Mutations in a minibinder against a type VII secretion target

The target is a type VII secretion target protein from Saccharopolyspora shandongensis.

Target sequence: MLATPAKNEVKVATGALRSEADIWDEQADALRLIASQVAQLRMGILESGPFFLLASAHDEVVDQVHDRCREGVDRTHGVAGTLRQVADTYEQEDEDGTHAFRNLY

Starting binder, 68 residues: FSDFLRELRSGSGNKSISDLIDDLEDKVKKILKEVKKSDDDDDDDDEMAQFAKMQLAQIDKLKSLLSP

Predicted structure:
């Protein structure tokens, strides 16, 4: 009895997880916009000479920041996916009448 | 969102992002100073100096994007 949550509590928990996942996807979208804006800050010089050295150093930094933003986008999408997978697991375990997680140790 | 920006600027293993930007800015400022002192420090038409000034403006925009 103590190990079995009420059905309403499972629905509230999975709804909260899915809502949180949506928030994480919204954050990923915002970060993707920032990554796009970072990419626009490249100097884009194709010619050799002194401009090339300055442009290369500048664009290398911009590219590193852009890559880090893209990593953040991917990680943030991953969090949303994990939250949804946890919610799916709770729904499947509740359908079977078994509490989903306490059987592992 | 702002937790990610905070981690990006100060994160271990990658706390060089803030350092990279500062190092680039310092290099550009040194080059601008050397060009200004080398010849014709009254001539602002030097293409290198104009490029360095544009680069500093881009660096400022980059800092603004990463600061909440």
């Amino acid at each position: 009895m103590l190990a079995t949550p009420a059905k309403n509590e499972v629905k509230v928990a999975t709804g909260a997880l899915r809502s949180e996942a949506d928030i994480w996807d919204e954050q990923a979208d915002a970060l993707r916009l920032i990554a796009s804006q970072v990419a626009q800050l490249r100097m884009g010089i194709l010619e050799s000479g002194p401009f090339f050295l300055l442009a290369s150093a500048h664009d290398e930094v911009v590219d590193q920041v852009h890559d880090r933003c893209r990593e953040g986008v991917d990680r943030t999408h991953g969090v949303a996916g994990t939250l949804r997978q946890v919610a799916d697991t709770y729904e499947q375990e509740d359908e079977d009448g078994t509490h989903a997680f306490r059987n592992l140790y | 969102f702002s937790d990610f920006l905070r981690e990006l600027r100060s994160g271990s293993g990658n706390k060089s992002i803030s350092d990279l930007i500062d190092d680039l800015e310092d290099k550009v400022k040194k080059i601008l100073k050397e060009v200004k002192k080398s010849d014709d420090d009254d001539d602002d038409d030097d293409e290198m100096a104009q490029f360095a000034k544009m680069q500093l403006a881009q660096i400022d925009k980059l800092k603004s994007l990463l600061s909440p």

All structures and outcomes here came from computed predictions, and no affinity was measured.

Mutant 1. With I59L, L65V and L66W, the complex was predicted to bind less tightly than the reference (the best design so far, here the starting binder). In the binder's third helix, L65 had rested against target Q37 and V38, L66 against target V65, and I59 had only grazed target H58. The mutant could not be placed reliably. Valine may have been too short or tryptophan too bulky, but neither was tested alone.

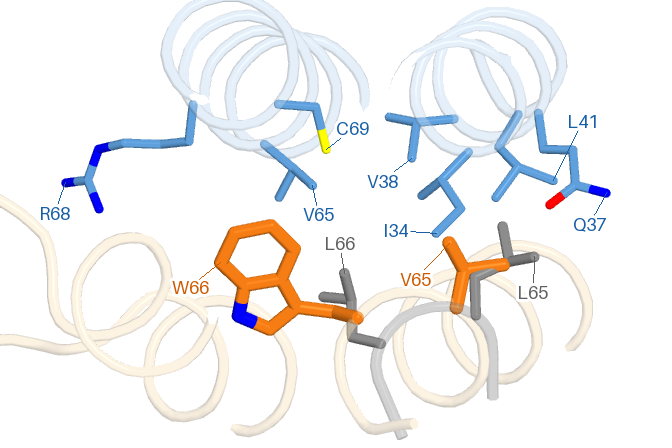
L65V and L66W near target Q37, V38 and V65, with old side chains in gray, new ones in orange and target residues in blue. The close-ups each come from a single predicted structure, whose polar contacts are dashed; some don't hold up in repeat predictions, and the text doesn't count them.

Mutant 2. V35I, E47D and Q55A weakened predicted binding and left the binding mode uncertain. Binder V35 had no consistent contact, while E47 had leaned on target F51. Binder Q55 had lain against target L54 and H58 and hydrogen-bonded to the L54 backbone. Alanine cannot make that side-chain bond, so Q55A seemed the likeliest cause.

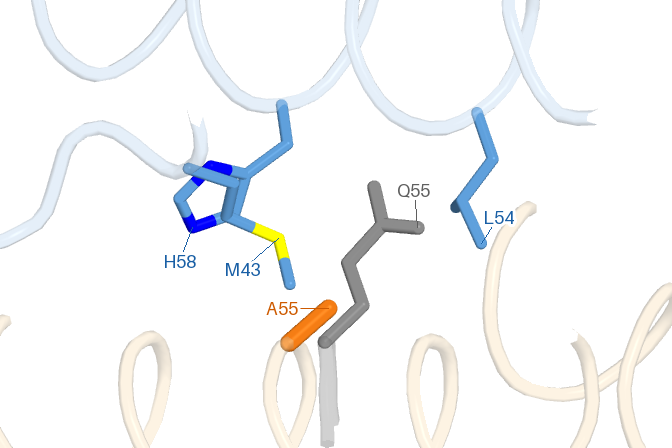
Q55A beside target M43, L54 and H58.

Mutant 3. F1K, L8E and N14Q were predicted to roughly preserve affinity, and the reference was kept. Binder F1 had covered target Q27, A30, L31 and I34, whereas lysine only brushed Q27. E8 retained leucine's contact with target R68 but sat near the like-charged target E71. Binder Q14 newly reached R68, and the backbone of binder K15 hydrogen-bonded to it, so gains may have offset losses.

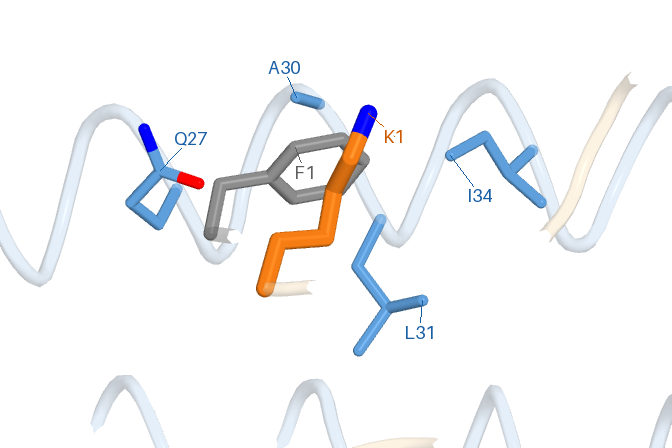
F1K beside target Q27, A30, L31 and I34.

Mutant 4. Put simply, M48Y and F51D made the modelled binder stick less tightly, with no dependable placement. Binder M48 had touched target P50 and F51, and binder F51 had nestled among target M43, F51, L54 and A55. Trading that ring for a small, charged aspartate plausibly removed hydrophobic contact this design relied on, though the tyrosine's effect could not be separated out.

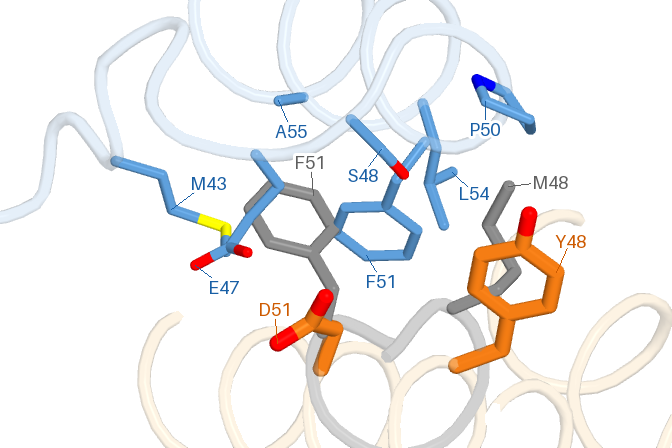
F51D and M48Y near target M43, P50, F51 and L54.

Mutant 5. The complex carrying F51D and A52L was also predicted to be weaker than the reference, and its geometry was unresolved. Binder A52 had made no regular contact. A larger hydrophobic side chain there apparently did not make up for losing the neighboring ring from the patch around target M43 and L54.

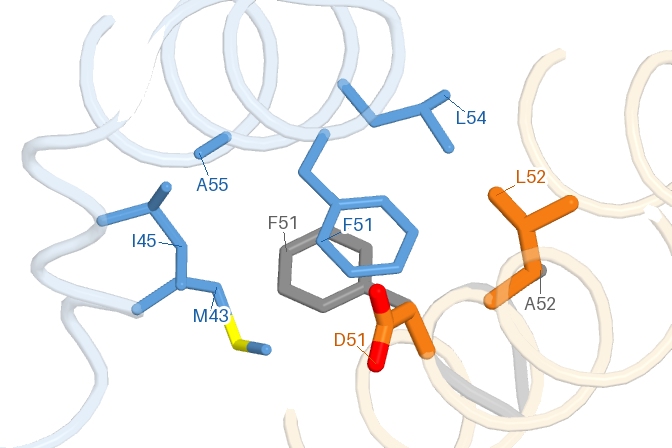
F51D and A52L, overlaid on the reference pose, near target M43, F51 and L54.

Mutant 6. L62E and L66Y greatly weakened predicted binding, and no trustworthy arrangement emerged. Binder L62 had sat among target V38, L41 and V65, with L66 also on V65. Burying a carboxylate among aliphatic side chains is costly, which made L62E a strong suspect, although the larger tyrosine may also have fitted poorly.

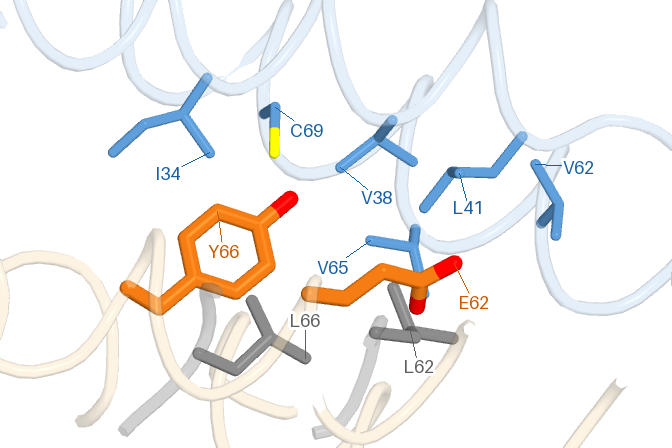
L62E and L66Y near target V38, L41 and V65.

Mutant 7. L8Y, I21F and L65I were predicted to reduce affinity. Binder L8, in the first helix, had lain along target R68. Binder I21, in the second, had skimmed target V61 and V65, and L65 had met target Q37 and V38. The mutant's position was uncertain, but two new rings and a β-branched side chain may have spoiled the fit while keeping the surface largely hydrophobic.

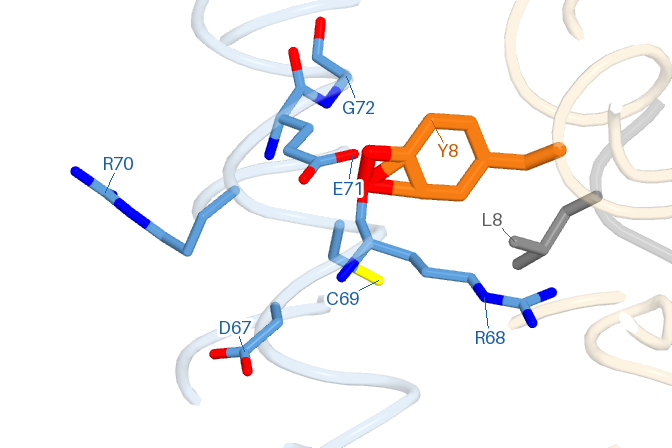
L8Y near target R68, E71 and G72.

Mutant 8. E47D and K61I left the binder with a looser predicted grip and no clear docking position. Binder E47 had contacted target F51, and K61 had lain against target L41. Long, charged side chains can pack through their methylene groups, and both replacements may have lacked the reach.

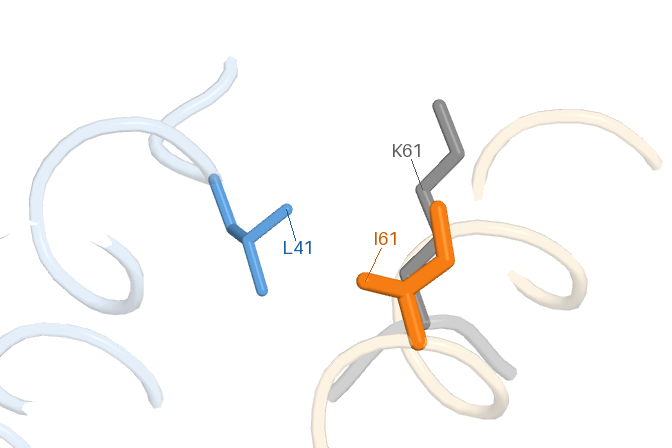
K61I beside target L41.

Mutant 9. With F1S, F51L and A52L, the complex was predicted to bind more tightly, and this mutant became the reference. Of the target residues that F1 had touched, serine kept only Q27. Binder L51 contacted only target F51, which L52 now reached too. Two leucines may have suited that ring better than one phenylalanine, but several contacts were lost overall, so the gain was not well explained.

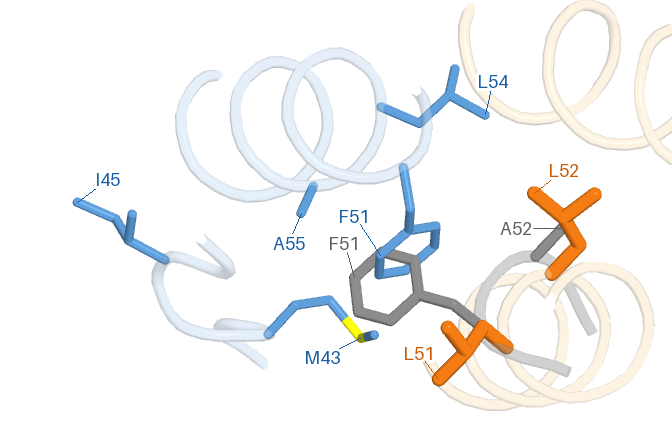
F51L and A52L near target M43, F51 and L54.

Mutant 10. E7Q and M48Y sharply weakened predicted binding and gave no credible placement. Binder M48 had rested on target P50 and F51, while E7 in the first helix had no lasting contact. One mutation removed a negative charge and the other put a rigid ring in place of a flexible chain, but the old contacts did not account for so large a drop.

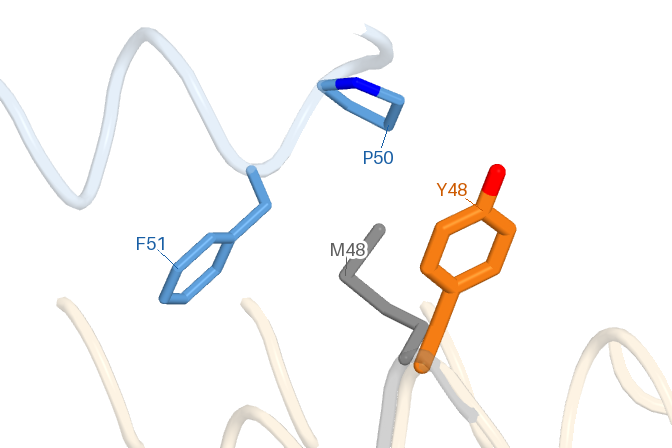
M48Y, overlaid on the reference pose, beside target P50 and F51.

Mutant 11. L8I, G11E and L51D were predicted to reduce affinity greatly. The binder moved to a different pose, in which none of the three new residues held a contact. Binder L8 had previously touched target R68, and L51 target F51. G11 had made no regular contact, but replacing a loop glycine can restrict the backbone and may have contributed to the shift.

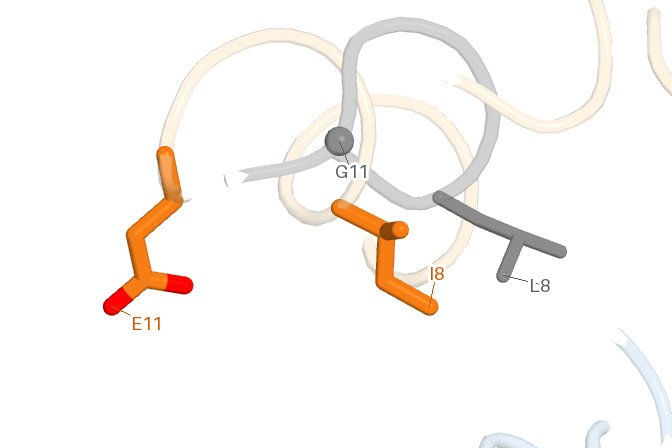
L8I and G11E, with the old binder overlaid on the new pose and no target residue close enough to draw.

Mutant 12. In short, L5A, L20M and L24K made the modelled binder stick far less tightly, with its position undetermined. Binder L5 had lightly touched target L31 and I34, and L20 target V61 and Q64. Binder L24 had sat more firmly on target A57 and H58, so a charge in that part of the second helix was a plausible source of the loss.

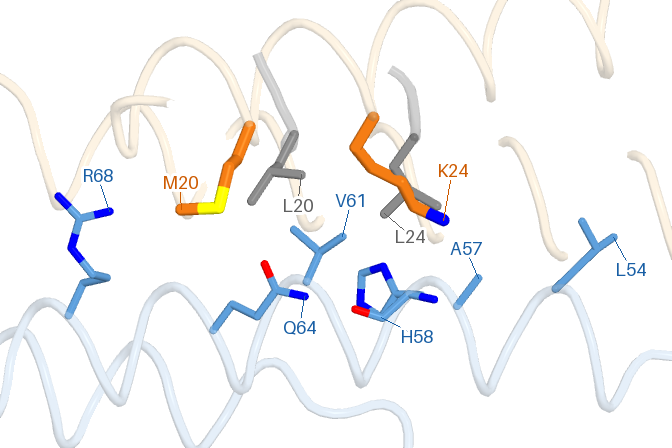
L24K and L20M near target A57, H58, V61 and Q64.

Mutant 13. The complex with L8F, Q58S and L66Y was predicted to be much weaker and had no reliable structure. Binder L8, Q58 and L66 had contacted target R68, L41 and V65, respectively. Serine probably could not reach as far as glutamine. Aromatic residues at binder 8 and 66 had also appeared in earlier losses, suggesting crowding, though always alongside other mutations.

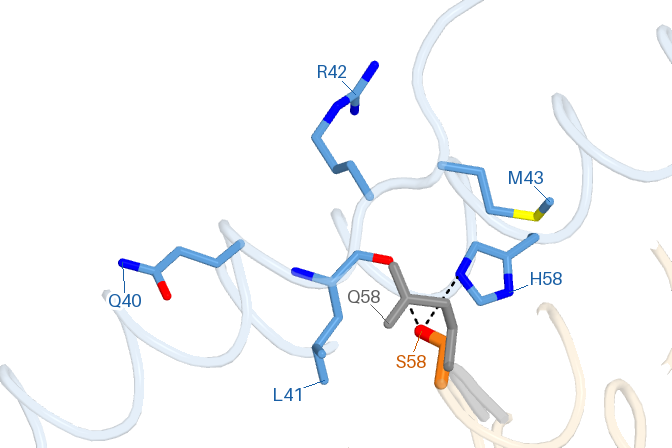
Q58S near target L41, M43 and H58.

Mutant 14. S1F, Q55A and K61A severely weakened predicted binding, leaving the pose in doubt. S1F restored the original ring near target Q27. The alanines removed the side chain of binder Q55, which had touched target M43, L54 and H58 and bonded to the L54 backbone, and that of K61 on target L41. As in mutant 2, the missing glutamine was a likely contributor.

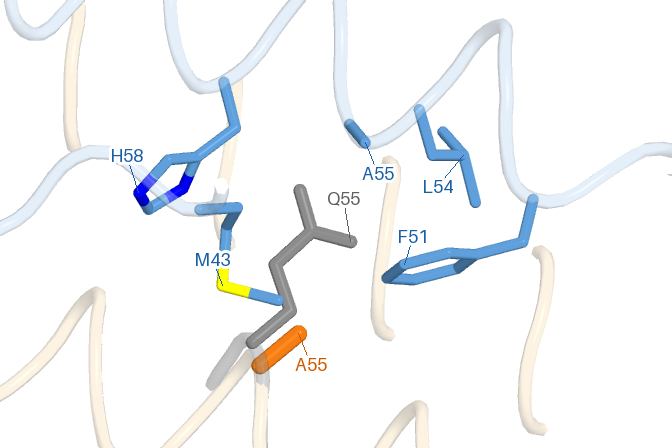
Q55A, overlaid on the reference pose, near target M43, L54 and H58.

Mutant 15. F4M, M48Y and M54F were predicted to enhance affinity, and all three entered the reference. Binder F4 had touched target L31 and G72, whereas methionine reached Q27, L31 and T76. Nearby, binder L5 gained contact with target I34, and L8 with target L31 and C69, so the flexible methionine may have let the first helix settle in. Binder Y48 stayed on target F51, and F54 grazed target M43. M48Y had appeared in two losses, so its effect probably depended on the accompanying mutations.

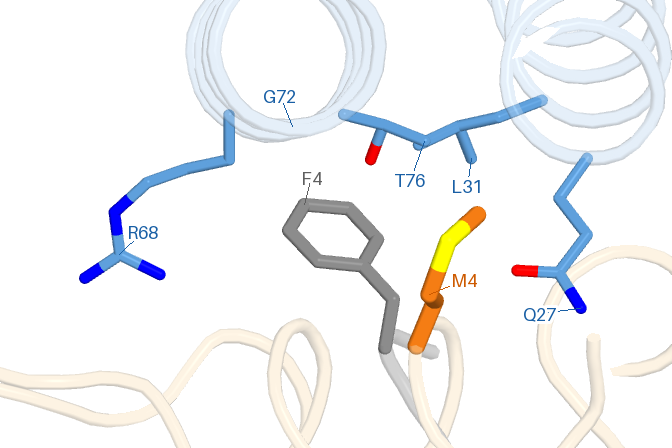
F4M near target Q27, L31, G72 and T76.

Mutant 16. Put simply, I31T and D60A made the binder stick more tightly in the prediction, giving a new reference. Binder T31 touched target L54 as isoleucine had, and position 60 made no consistent contact before or after. Binder Q55 added a contact with target F51. These small differences explained little, though alanine suits a helix better than aspartate and may have steadied the third helix.

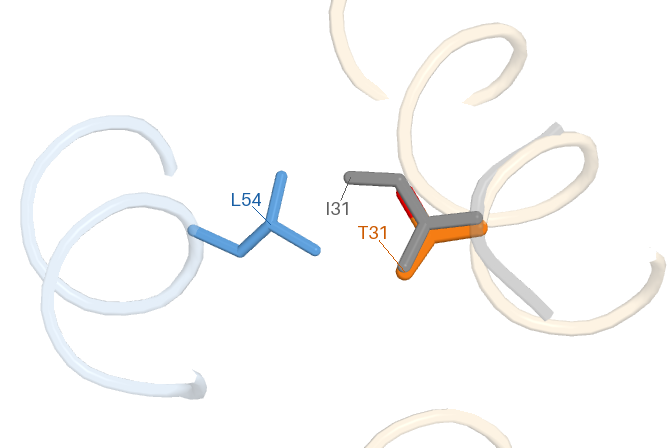
I31T beside target L54.

Mutant 17. With L8I and L51D, the complex was predicted to bind about as tightly as the reference, which was retained. Binder I8 kept leucine's contacts with target L31, R68 and C69, and D51 stayed against target F51. Aspartate at 51 had accompanied three earlier losses. Its tolerance here suggested that other contacts, perhaps including binder Y48 and L52 on the same ring, now supplied enough support.

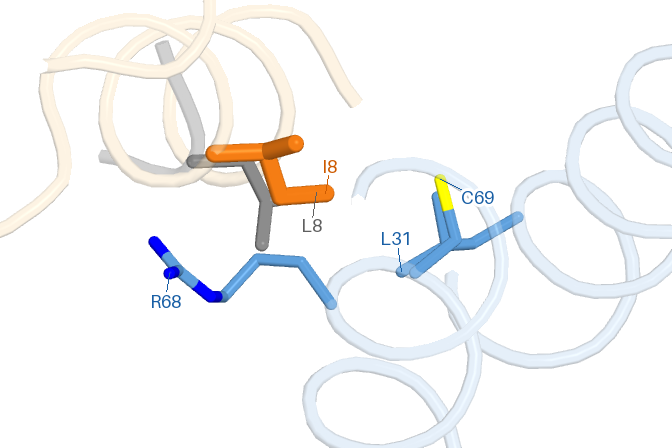
L8I beside target L31, R68 and C69.

The best design overall was mutant 16, which carried F1S, F4M, I31T, M48Y, F51L, A52L, M54F and D60A. It was predicted to bind far better than the starting binder, with a confidently modelled interface.

Final sequence: SSDMLRELRSGSGNKSISDLIDDLEDKVKKTLKEVKKSDDDDDDDDEYAQLLKFQLAQIAKLKSLLSP

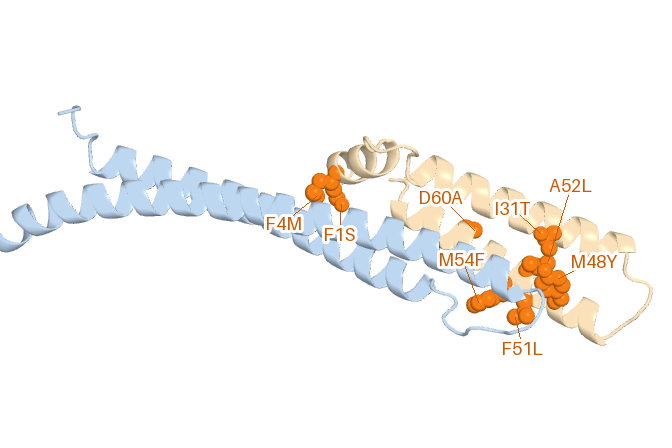
The final complex, with the target in pale blue, the binder in pale orange and side chains that differ from the start as orange spheres.

The predictions favored a mostly hydrophobic face spread over all three binder helices, although no mutation was tested alone. In the first, that meant methionine at 4 and leucine or isoleucine at 8 around target L31, with binder L5 on target I34 and binder E7 forming a salt bridge to target R75. In the second, aliphatic I17, L20, I21 and L24 covered the target from A57 to R68. In the third, Y48, L51 and L52 gathered around target F51, and F54 met target M43. Binder Q55 supplied the hydrogen bond to the target's L54 backbone, while the long K61 and the leucines at 62, 65 and 66 covered target Q37, V38, L41 and V65.

The predictions disfavored mutants with a charge at binder 24 or 62, an aromatic ring at 8 or 66, a β-branched residue at 65, or shorter side chains at 47, 55, 58 or 61. Position 1 did not need a ring, and aspartate at 51 was tolerated only in the most improved background.